# A nanobody against a Chitinophagaceae acylphosphatase

Target, acylphosphatase from Chitinophagaceae: MPTQEWTISGRVQGVFYRASARQKAETLGLTGWVKNLPDGSVRLRATGPDGALAAMEAWCKVGPPGARVTEMQAQMLPEEQFDGFQIIR

Starting nanobody (VHH), numbered sequentially along the chain: QVQLVESGGGLVQTGDSLRLSCAASGRTSSIDEMGWFRQAPGKERELVAAIRGSDGSTYYADFAKGRFTISRDNAKNMLYLRMSSLKPEDTAVYYCAADAPSSPKNDRDLKLYWGQGTQVTVSS

Predicted complex (target, then binder):
């Protein structure tokens, strides 16, 4: 199954973006992780079917109600397997 | 594991103030983000305010700006929400939430923990 990575910029840290992202990813059956980056962005990496990845991407552009997403970069990665979906510190 | 217990809710009138408290216990040194959510009948739970453990930075929802103040006492493991100029639309169950490790052996894998909630009712 494909692996995709997003880097989400804006007001995305300190608003429970990571917790909300985990909940959404789990609902979609995705595995992977989400973390805060030092520059204030959030990075999310997920493995799953193309349809679930597309739904996750659409969600990431919006985020939880407290988020204001101003930019998002996406890239396809070599397939990587994960045990569930984790929030990484 | 982390346990969160809210207190300070009650029945008040429009224009009143309340201070909510949240006592954190358990593995509290590893808490990352803390915040207050609220849920009114028939509505989805929504973020009210948040505070980061690392630098104390805060976020407020638009309806809370200028009326609510979040603060954290790290030494006492307490989170507070001071609410002023309360309106009937602020009526909700208020929940304390925290991101903290789910396992003692993996402090990088965070989970979202919730309190049981405290009812705030604002009458007109």
């Amino acid at each position: 199954m494909p692996t995709q990575e997003w880097t989400i910029s804006g007001r995305v840290q300190g608003v429970f973006y990571r917790a909300s992202a985990r909940q959404k990813a789990e609902t979609l059956g995705l595995t992977g992780w989400v973390k805060n980056l030092p520059d204030g962005s959030v990075r999310l990496r997920a493995t799953g079917p193309d349809g679930a990845l597309a739904a996750m991407e659409a969600w990431c552009k919006v985020g939880p109600p407290g988020a204001r997403v101003t930019e998002m970069q996406a890239q396809m990665l070599p397939e990587e397997q994960f045990d569930g979906f984790q929030i990484i510190r | 594991q982390v346990q969160l217990v809210e207190s300070g809710g009650g029945l008040v009138q429009t224009g009143d103030s309340l201070r909510l408290s949240c006592a954190a216990s358990g593995r509290t040194s590893s808490i990352d983000e803390m915040g207050w959510f609220r849920q009114a009948p028939g509505k989805e739970r929504e973020l009210v305010a948040a505070i980061r453990g690392s630098d104390g930075s805060t976020y407020y929802a638009d309806f809370a700006k200028g009326r609510f103040t979040i603060s954290r006492d790290n030494a006492k493991n307490m989170l507070y929400l001071r609410m002023s100029s309360l309106k009937p639309e602020d009526t909700a169950v208020y929940y304390c939430a925290a991101d903290a490790p789910s396992s003692p052996k993996n402090d990088r894998d965070l989970k979202l923990y919730w309190g049981q909630g405290t009812q705030v009712t604002v009458s007109s």

All structures were modelled, and their effects on binding were computed rather than measured.

## CDR contacts with the target's loops and terminal strand

The first mutant changed the binder's tyrosine 59 to serine and leucine 110 to tryptophan, and predicted affinity was lower. Tyr59 in CDR2 had rested against target Arg11, Val15 and Gly66, whereas serine hardly reached the surface. Trp110 in CDR3 added contact with target Ile88 but lost a backbone hydrogen bond to Arg22. Either mutation could have been responsible.

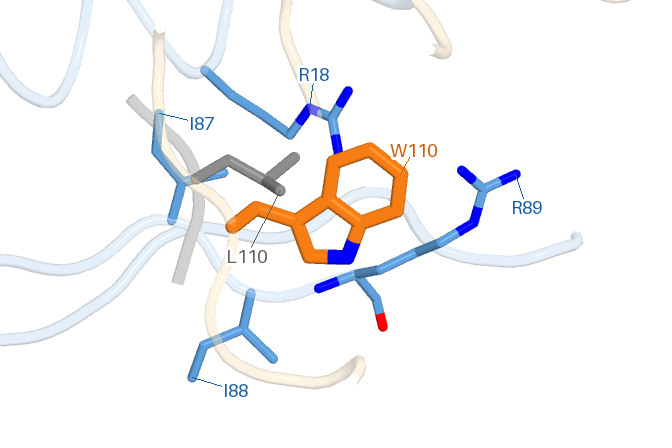
Leucine 110 to tryptophan beside target Ile87, Ile88 and Arg89, with the old side chain gray, the new one orange and target residues blue. Only one of the repeated predictions is pictured each time, with dashes for its possible hydrogen bonds; the discussion ignores those that don't recur across predictions.

Changing serine 30 to alanine and aspartate 32 to glutamate in CDR1 left predicted affinity about the same, and neither was kept. The longer Glu32 formed salt bridges with target Arg89 as well as Arg18, perhaps offsetting the backbone hydrogen bond to Arg89 that position 30 lost.

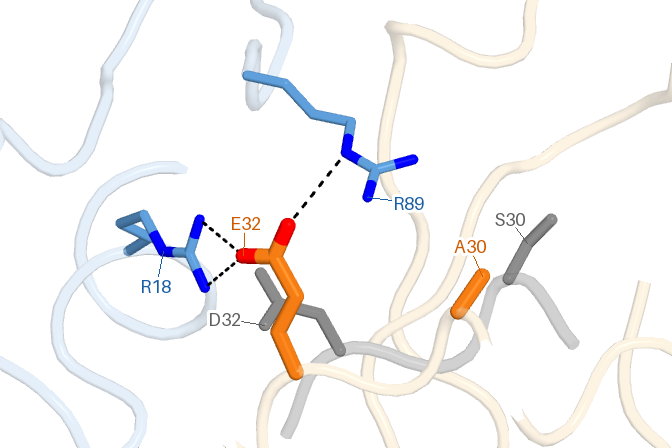
Aspartate 32 to glutamate and serine 30 to alanine near target Arg18 and Arg89.

Aspartate 107 to phenylalanine in CDR3 gave a predicted loss. Both residues only grazed target Arg89, but binder Asp99 lost contact with target Phe16, suggesting an indirect effect on loop shape.

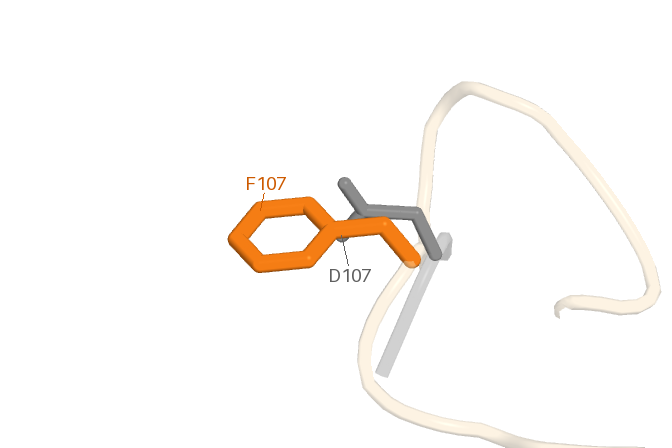
Aspartate 107 to phenylalanine, with no target residue near enough to draw.

Combining glutamate 33 to aspartate, tyrosine 59 to serine and leucine 110 to proline gave a large predicted loss and no reliable binding geometry. Glu33 in CDR1 had hydrogen-bonded to the backbone of target Gly14 and Phe16 and paired with Arg18, while Leu110 had bonded backbone to backbone with target Ile87. A shorter acid and a proline, which lacks an amide hydrogen, could each have disturbed these bonds.

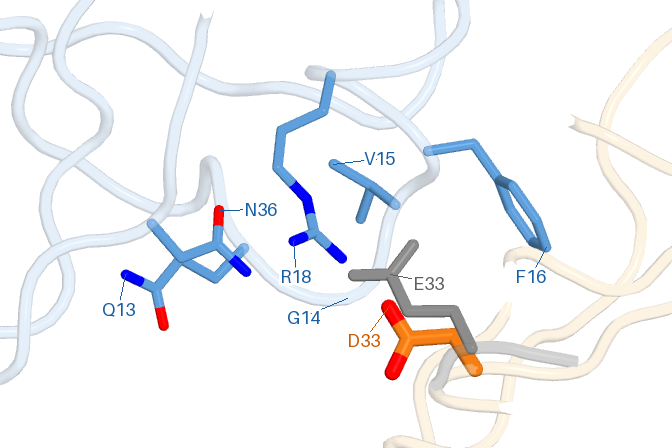
Glutamate 33 to aspartate, overlaid on the earlier pose, near target Gly14, Phe16 and Arg18.

## Around target Phe16

With methionine 34 to lysine and alanine 50 to valine, the nanobody was expected to be a weaker binder. Val50 in CDR2 kept contact with target Phe16 and added Gly14, while position 34 stayed marginal, so the contacts offered no explanation. Methionine here usually faces the nanobody's core, where a charge would be costly.

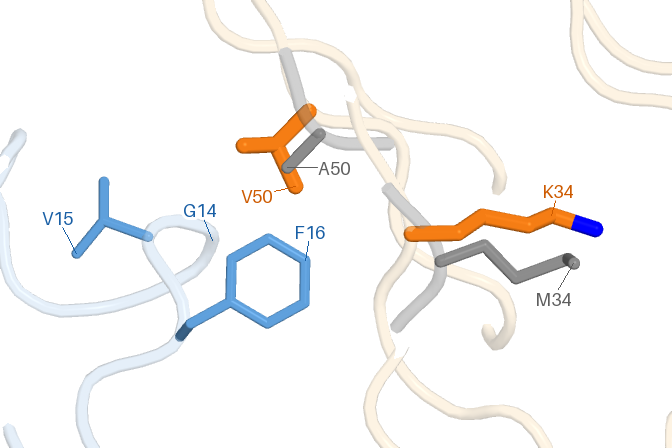
Alanine 50 to valine and methionine 34 to lysine near target Gly14, Val15 and Phe16.

The predicted effect of leucine 112 to glutamate was negative. This CDR3 position traded contact with target Phe16 for Ala19, probably depriving the aromatic ring of a nonpolar partner. Binder Arg108 also came near the like-charged target Lys35.

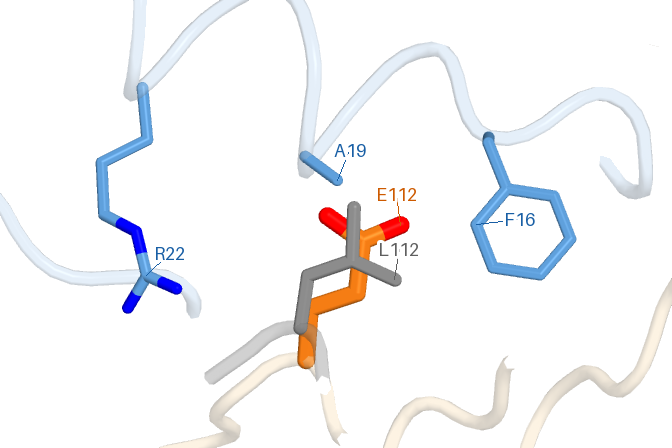
Leucine 112 to glutamate beside target Phe16, Ala19 and Arg22.

Aspartate 99 to glycine with leucine 110 to phenylalanine made predicted affinity much lower, and the complex could not be modelled with confidence. Glycine removed a CDR3 side chain that had touched target Phe16 and paired with Arg18, although its effect could not be separated from the added bulk at 110.

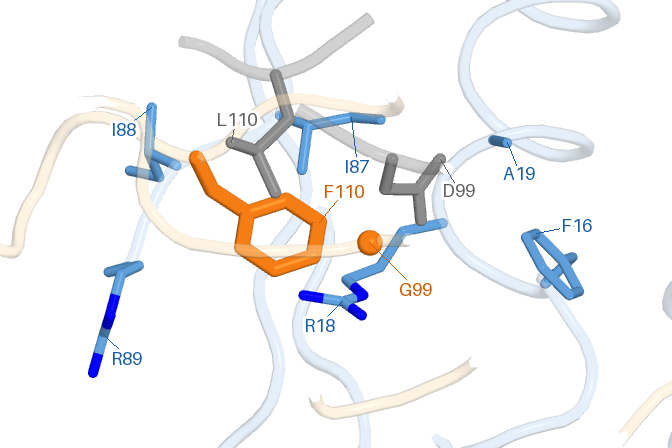
Leucine 110 to phenylalanine and aspartate 99 to glycine near target Phe16, Arg18 and Ile87.

## CDR3 between the target's helix and strand

Asparagine 106 to serine with arginine 108 to asparagine gave a predicted gain, and this mutant became the best design so far. Position 106 had no consistent target contact before or after, and Asn108 only brushed the target where Arg108 had formed a backbone hydrogen bond with target Arg89. The contacts did not explain the gain, though shedding positive charge near an arginine-rich surface may have helped.

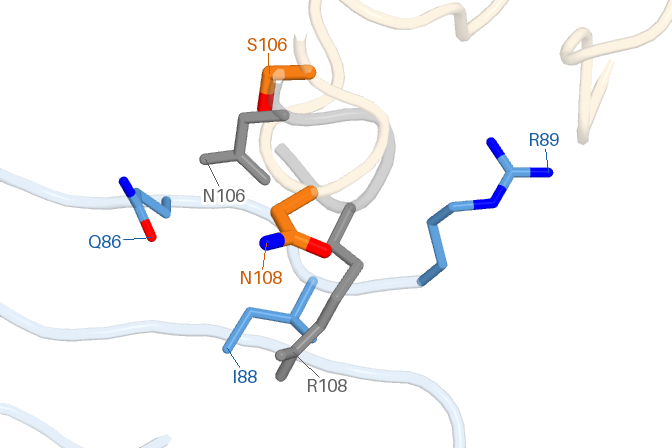
Arginine 108 to asparagine and asparagine 106 to serine, with target Gln86, Ile88 and Arg89.

The predicted effect of glutamate 33 to aspartate, alanine 97 to isoleucine and leucine 110 to alanine was strongly negative. Asp33 kept the salt bridge to target Arg18 but lost the hydrogen bond to the Phe16 backbone, suggesting that reach mattered as well as charge. Ile97 gained contact with that phenylalanine and Ala110 still met target Ile87, but binder Tyr59, Asp99 and Asp109 each lost a contact.

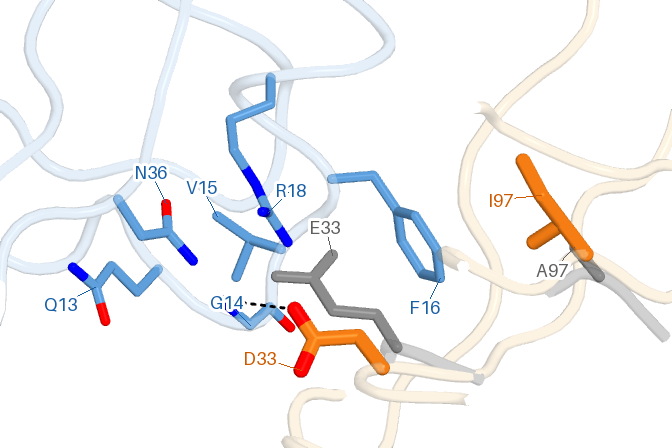
Glutamate 33 to aspartate and alanine 97 to isoleucine near target Gly14, Phe16 and Arg18.

Aspartate 99 to lysine alone caused a large predicted loss and left the binder's placement uncertain. Aspartate had lain against target Phe16 and near Arg18, where a long, positive side chain would probably be crowded and repelled.

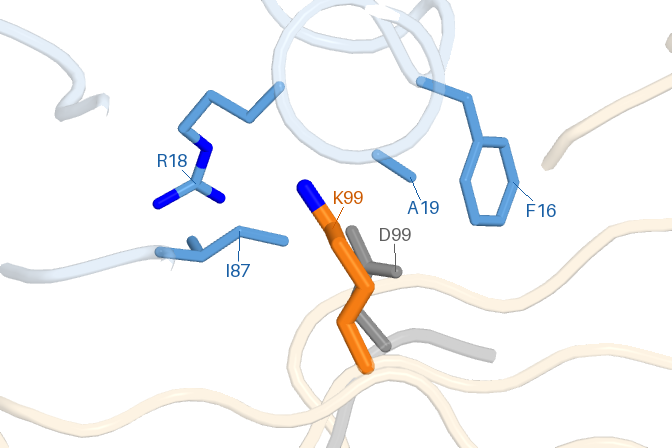
Aspartate 99 to lysine near target Phe16, Arg18 and Ile87.

With aspartate 109 to leucine, predicted affinity was much higher, and the mutation was carried forward. Asp109 had formed a salt bridge with target Arg22 and leaned on Gln86. Leucine only skimmed target Gln86, Ile87 and Ile88, and binder Leu110 lost its hydrogen bond to Arg22. These contacts did not account for the gain; possibly the aspartate had cost more to strip of water than its salt bridge repaid.

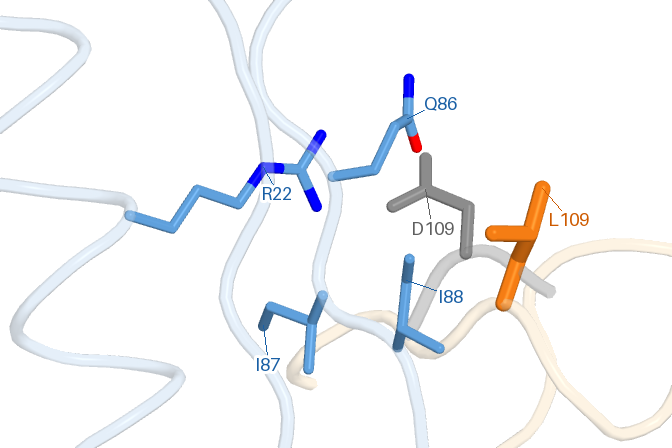
Aspartate 109 to leucine beside target Arg22, Gln86, Ile87 and Ile88.

A mutant carrying aspartate 32 to tryptophan, alanine 97 to aspartate and asparagine 108 to glutamate was expected to be a much weaker binder, and it yielded no dependable pose. It removed the acid pairing with target Arg18, put a charge near Phe16 and altered a residue whose backbone by then bonded to Arg89. Any of these may have contributed.

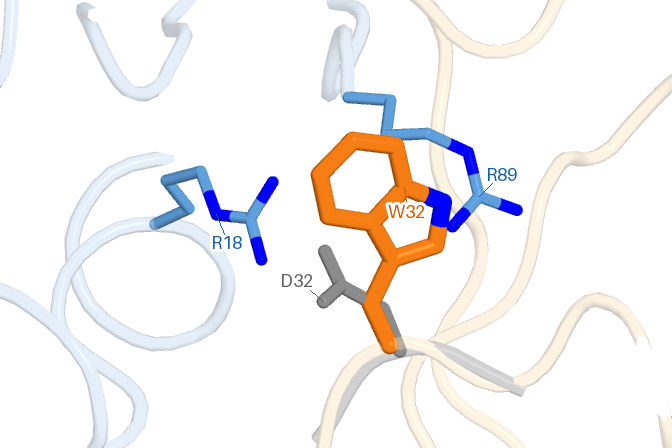
Aspartate 32 to tryptophan, overlaid on the earlier pose, near target Arg18 and Arg89.

## CDR2 and CDR3 on either side of the Phe16 loop

Predicted affinity was lower after arginine 52 to tyrosine, alanine 97 to valine and aspartate 107 to glutamine. Position 52 in CDR2 exchanged a hydrogen bond to target Gln13 for one to Asn36, and position 107 lost its backbone bond to target Arg89. New contacts, including Val97 against target Phe16, apparently did not compensate.

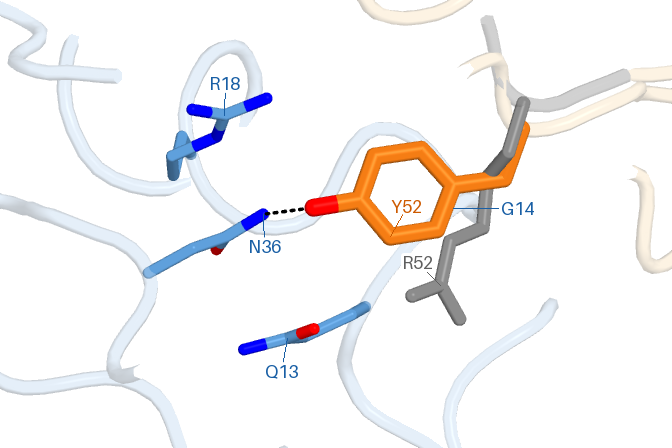
Arginine 52 to tyrosine near target Gln13, Gly14 and Asn36.

Alanine 50 to leucine produced a large predicted loss. Leucine reached target Val15 as well as Phe16, but the binder's framework Leu47 lost Phe16 and its Tyr59 lost Val15. The larger side chain seemed to displace its neighbors from an already filled space.

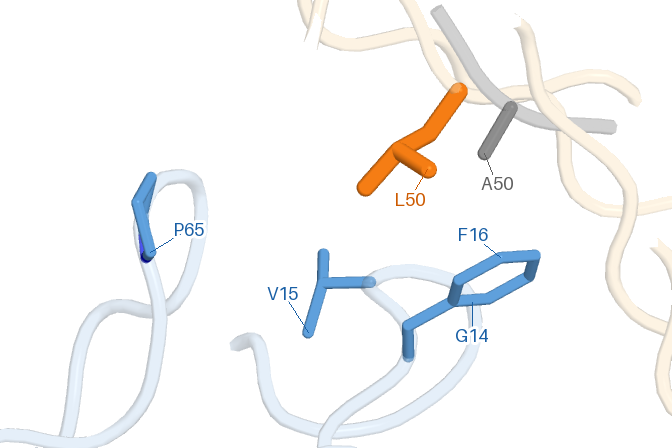
Alanine 50 to leucine beside target Val15 and Phe16.

Together, tyrosine 59 to histidine, leucine 109 to phenylalanine and lysine 111 to threonine had a negative predicted effect. Phe109 settled against target Gln86 and Ile88, and Thr111 hydrogen-bonded to target Arg22. His59, however, no longer reached target Arg11, a plausible cost that this mutant did not isolate.

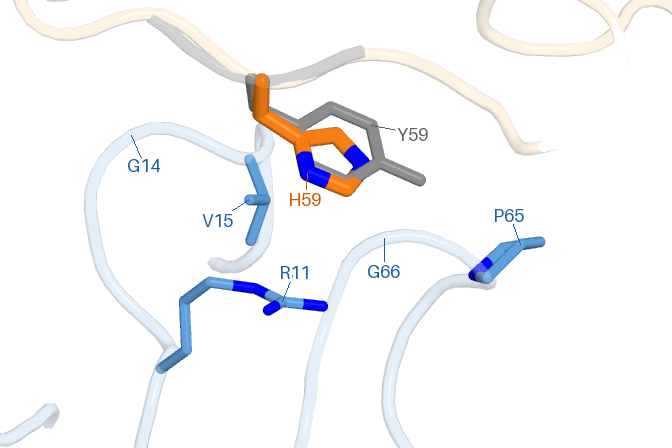
Tyrosine 59 to histidine near target Arg11, Val15 and Gly66.

Leucine 112 to glycine left predicted affinity much lower. Packing against target Phe16 and Ala19 disappeared, as did the bond from binder Asp107 to target Arg89. Like the earlier glutamate, glycine pointed to a need for nonpolar bulk here.

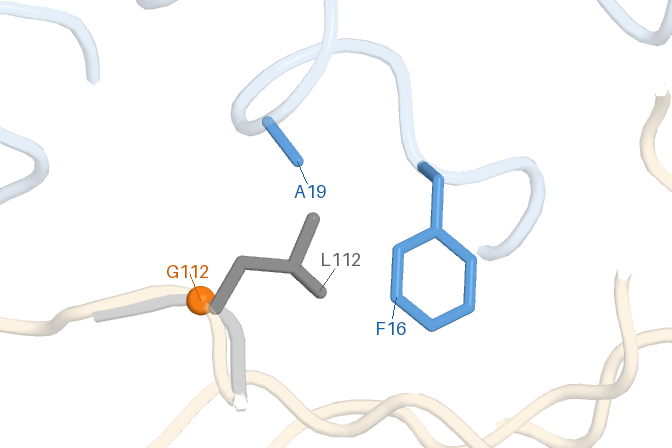
Leucine 112 to glycine beside target Phe16 and Ala19.

The predicted effect of aspartate 99 to leucine, lysine 105 to aspartate and aspartate 107 to proline was positive, and all three were kept. Position 99 shifted its contact from target Phe16 to Ile87, Pro107 preserved the backbone bond to target Arg89, and position 105 still made no lasting contact. Binder Asp32 gained a salt bridge to target Arg89, and binder Ala97 closed on target Phe16. Better nonpolar packing or a stiffer loop may have contributed.

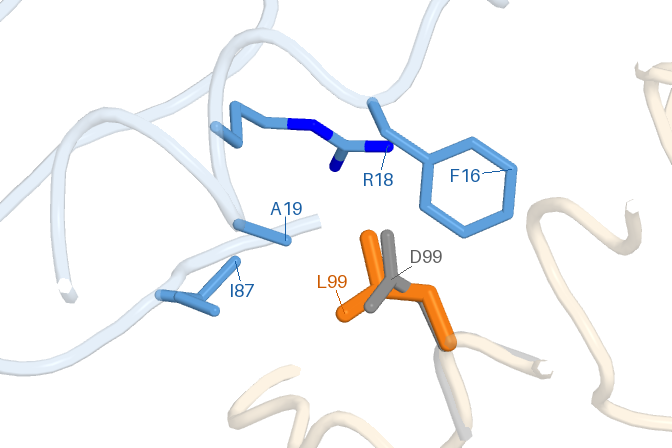
Aspartate 99 to leucine near target Phe16, Arg18 and Ile87.

Alanine 50 to isoleucine with arginine 52 to tryptophan gave a predicted loss. Both residues touched more of the target, but the hydrogen bond to target Gln13 vanished and binder Leu47 lost contact with target Val15 and Phe16, again suggesting crowding.

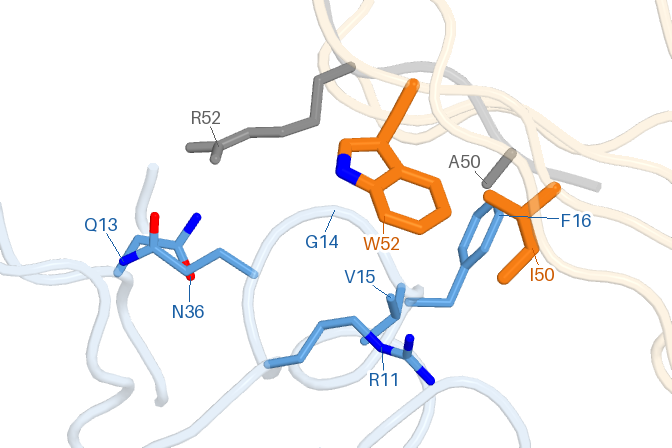
Arginine 52 to tryptophan and alanine 50 to isoleucine near target Arg11, Gln13, Val15 and Phe16.

## The interface as a whole

The best design overall carried Leu99, Asp105, Ser106, Pro107, Asn108 and Leu109, all in CDR3. Its interface was modelled confidently, and its predicted affinity was much higher than that of the starting nanobody.

Final sequence: QVQLVESGGGLVQTGDSLRLSCAASGRTSSIDEMGWFRQAPGKERELVAAIRGSDGSTYYADFAKGRFTISRDNAKNMLYLRMSSLKPEDTAVYYCAALAPSSPDSPNLLKLYWGQGTQVTVSS

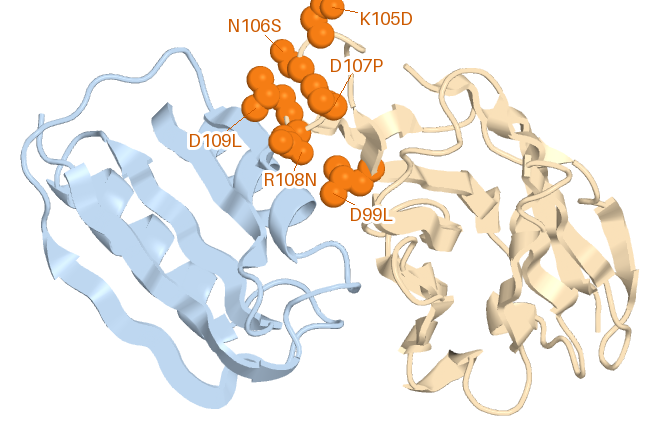
The final complex, with the target pale blue, the binder pale orange and side chains changed from the start as orange spheres.

The predictions favored a nonpolar enclosure for target Phe16, built from binder Phe37, Leu47, Ala50, Ala97 and Leu112, with position 50 small and 112 bulky. Around it, they favored keeping Glu33 for its reach to the target backbone, Asp32 against target Arg18 and Arg89, Arg52 at target Gln13, and Tyr59 across target Arg11, Val15 and Gly66.

Along target Ile87 to Arg89, the preferred binder made backbone hydrogen bonds from positions 107, 108 and 110 and carried leucines at 99, 109 and 110, with Leu109 the clearest single predicted gain. The changes to avoid were a positive charge at 99, an aromatic ring at 107, added bulk at 50 and an acidic or absent side chain at 112. Extra contacts alone were a poor guide to predicted affinity, especially when they cost a neighboring residue its own.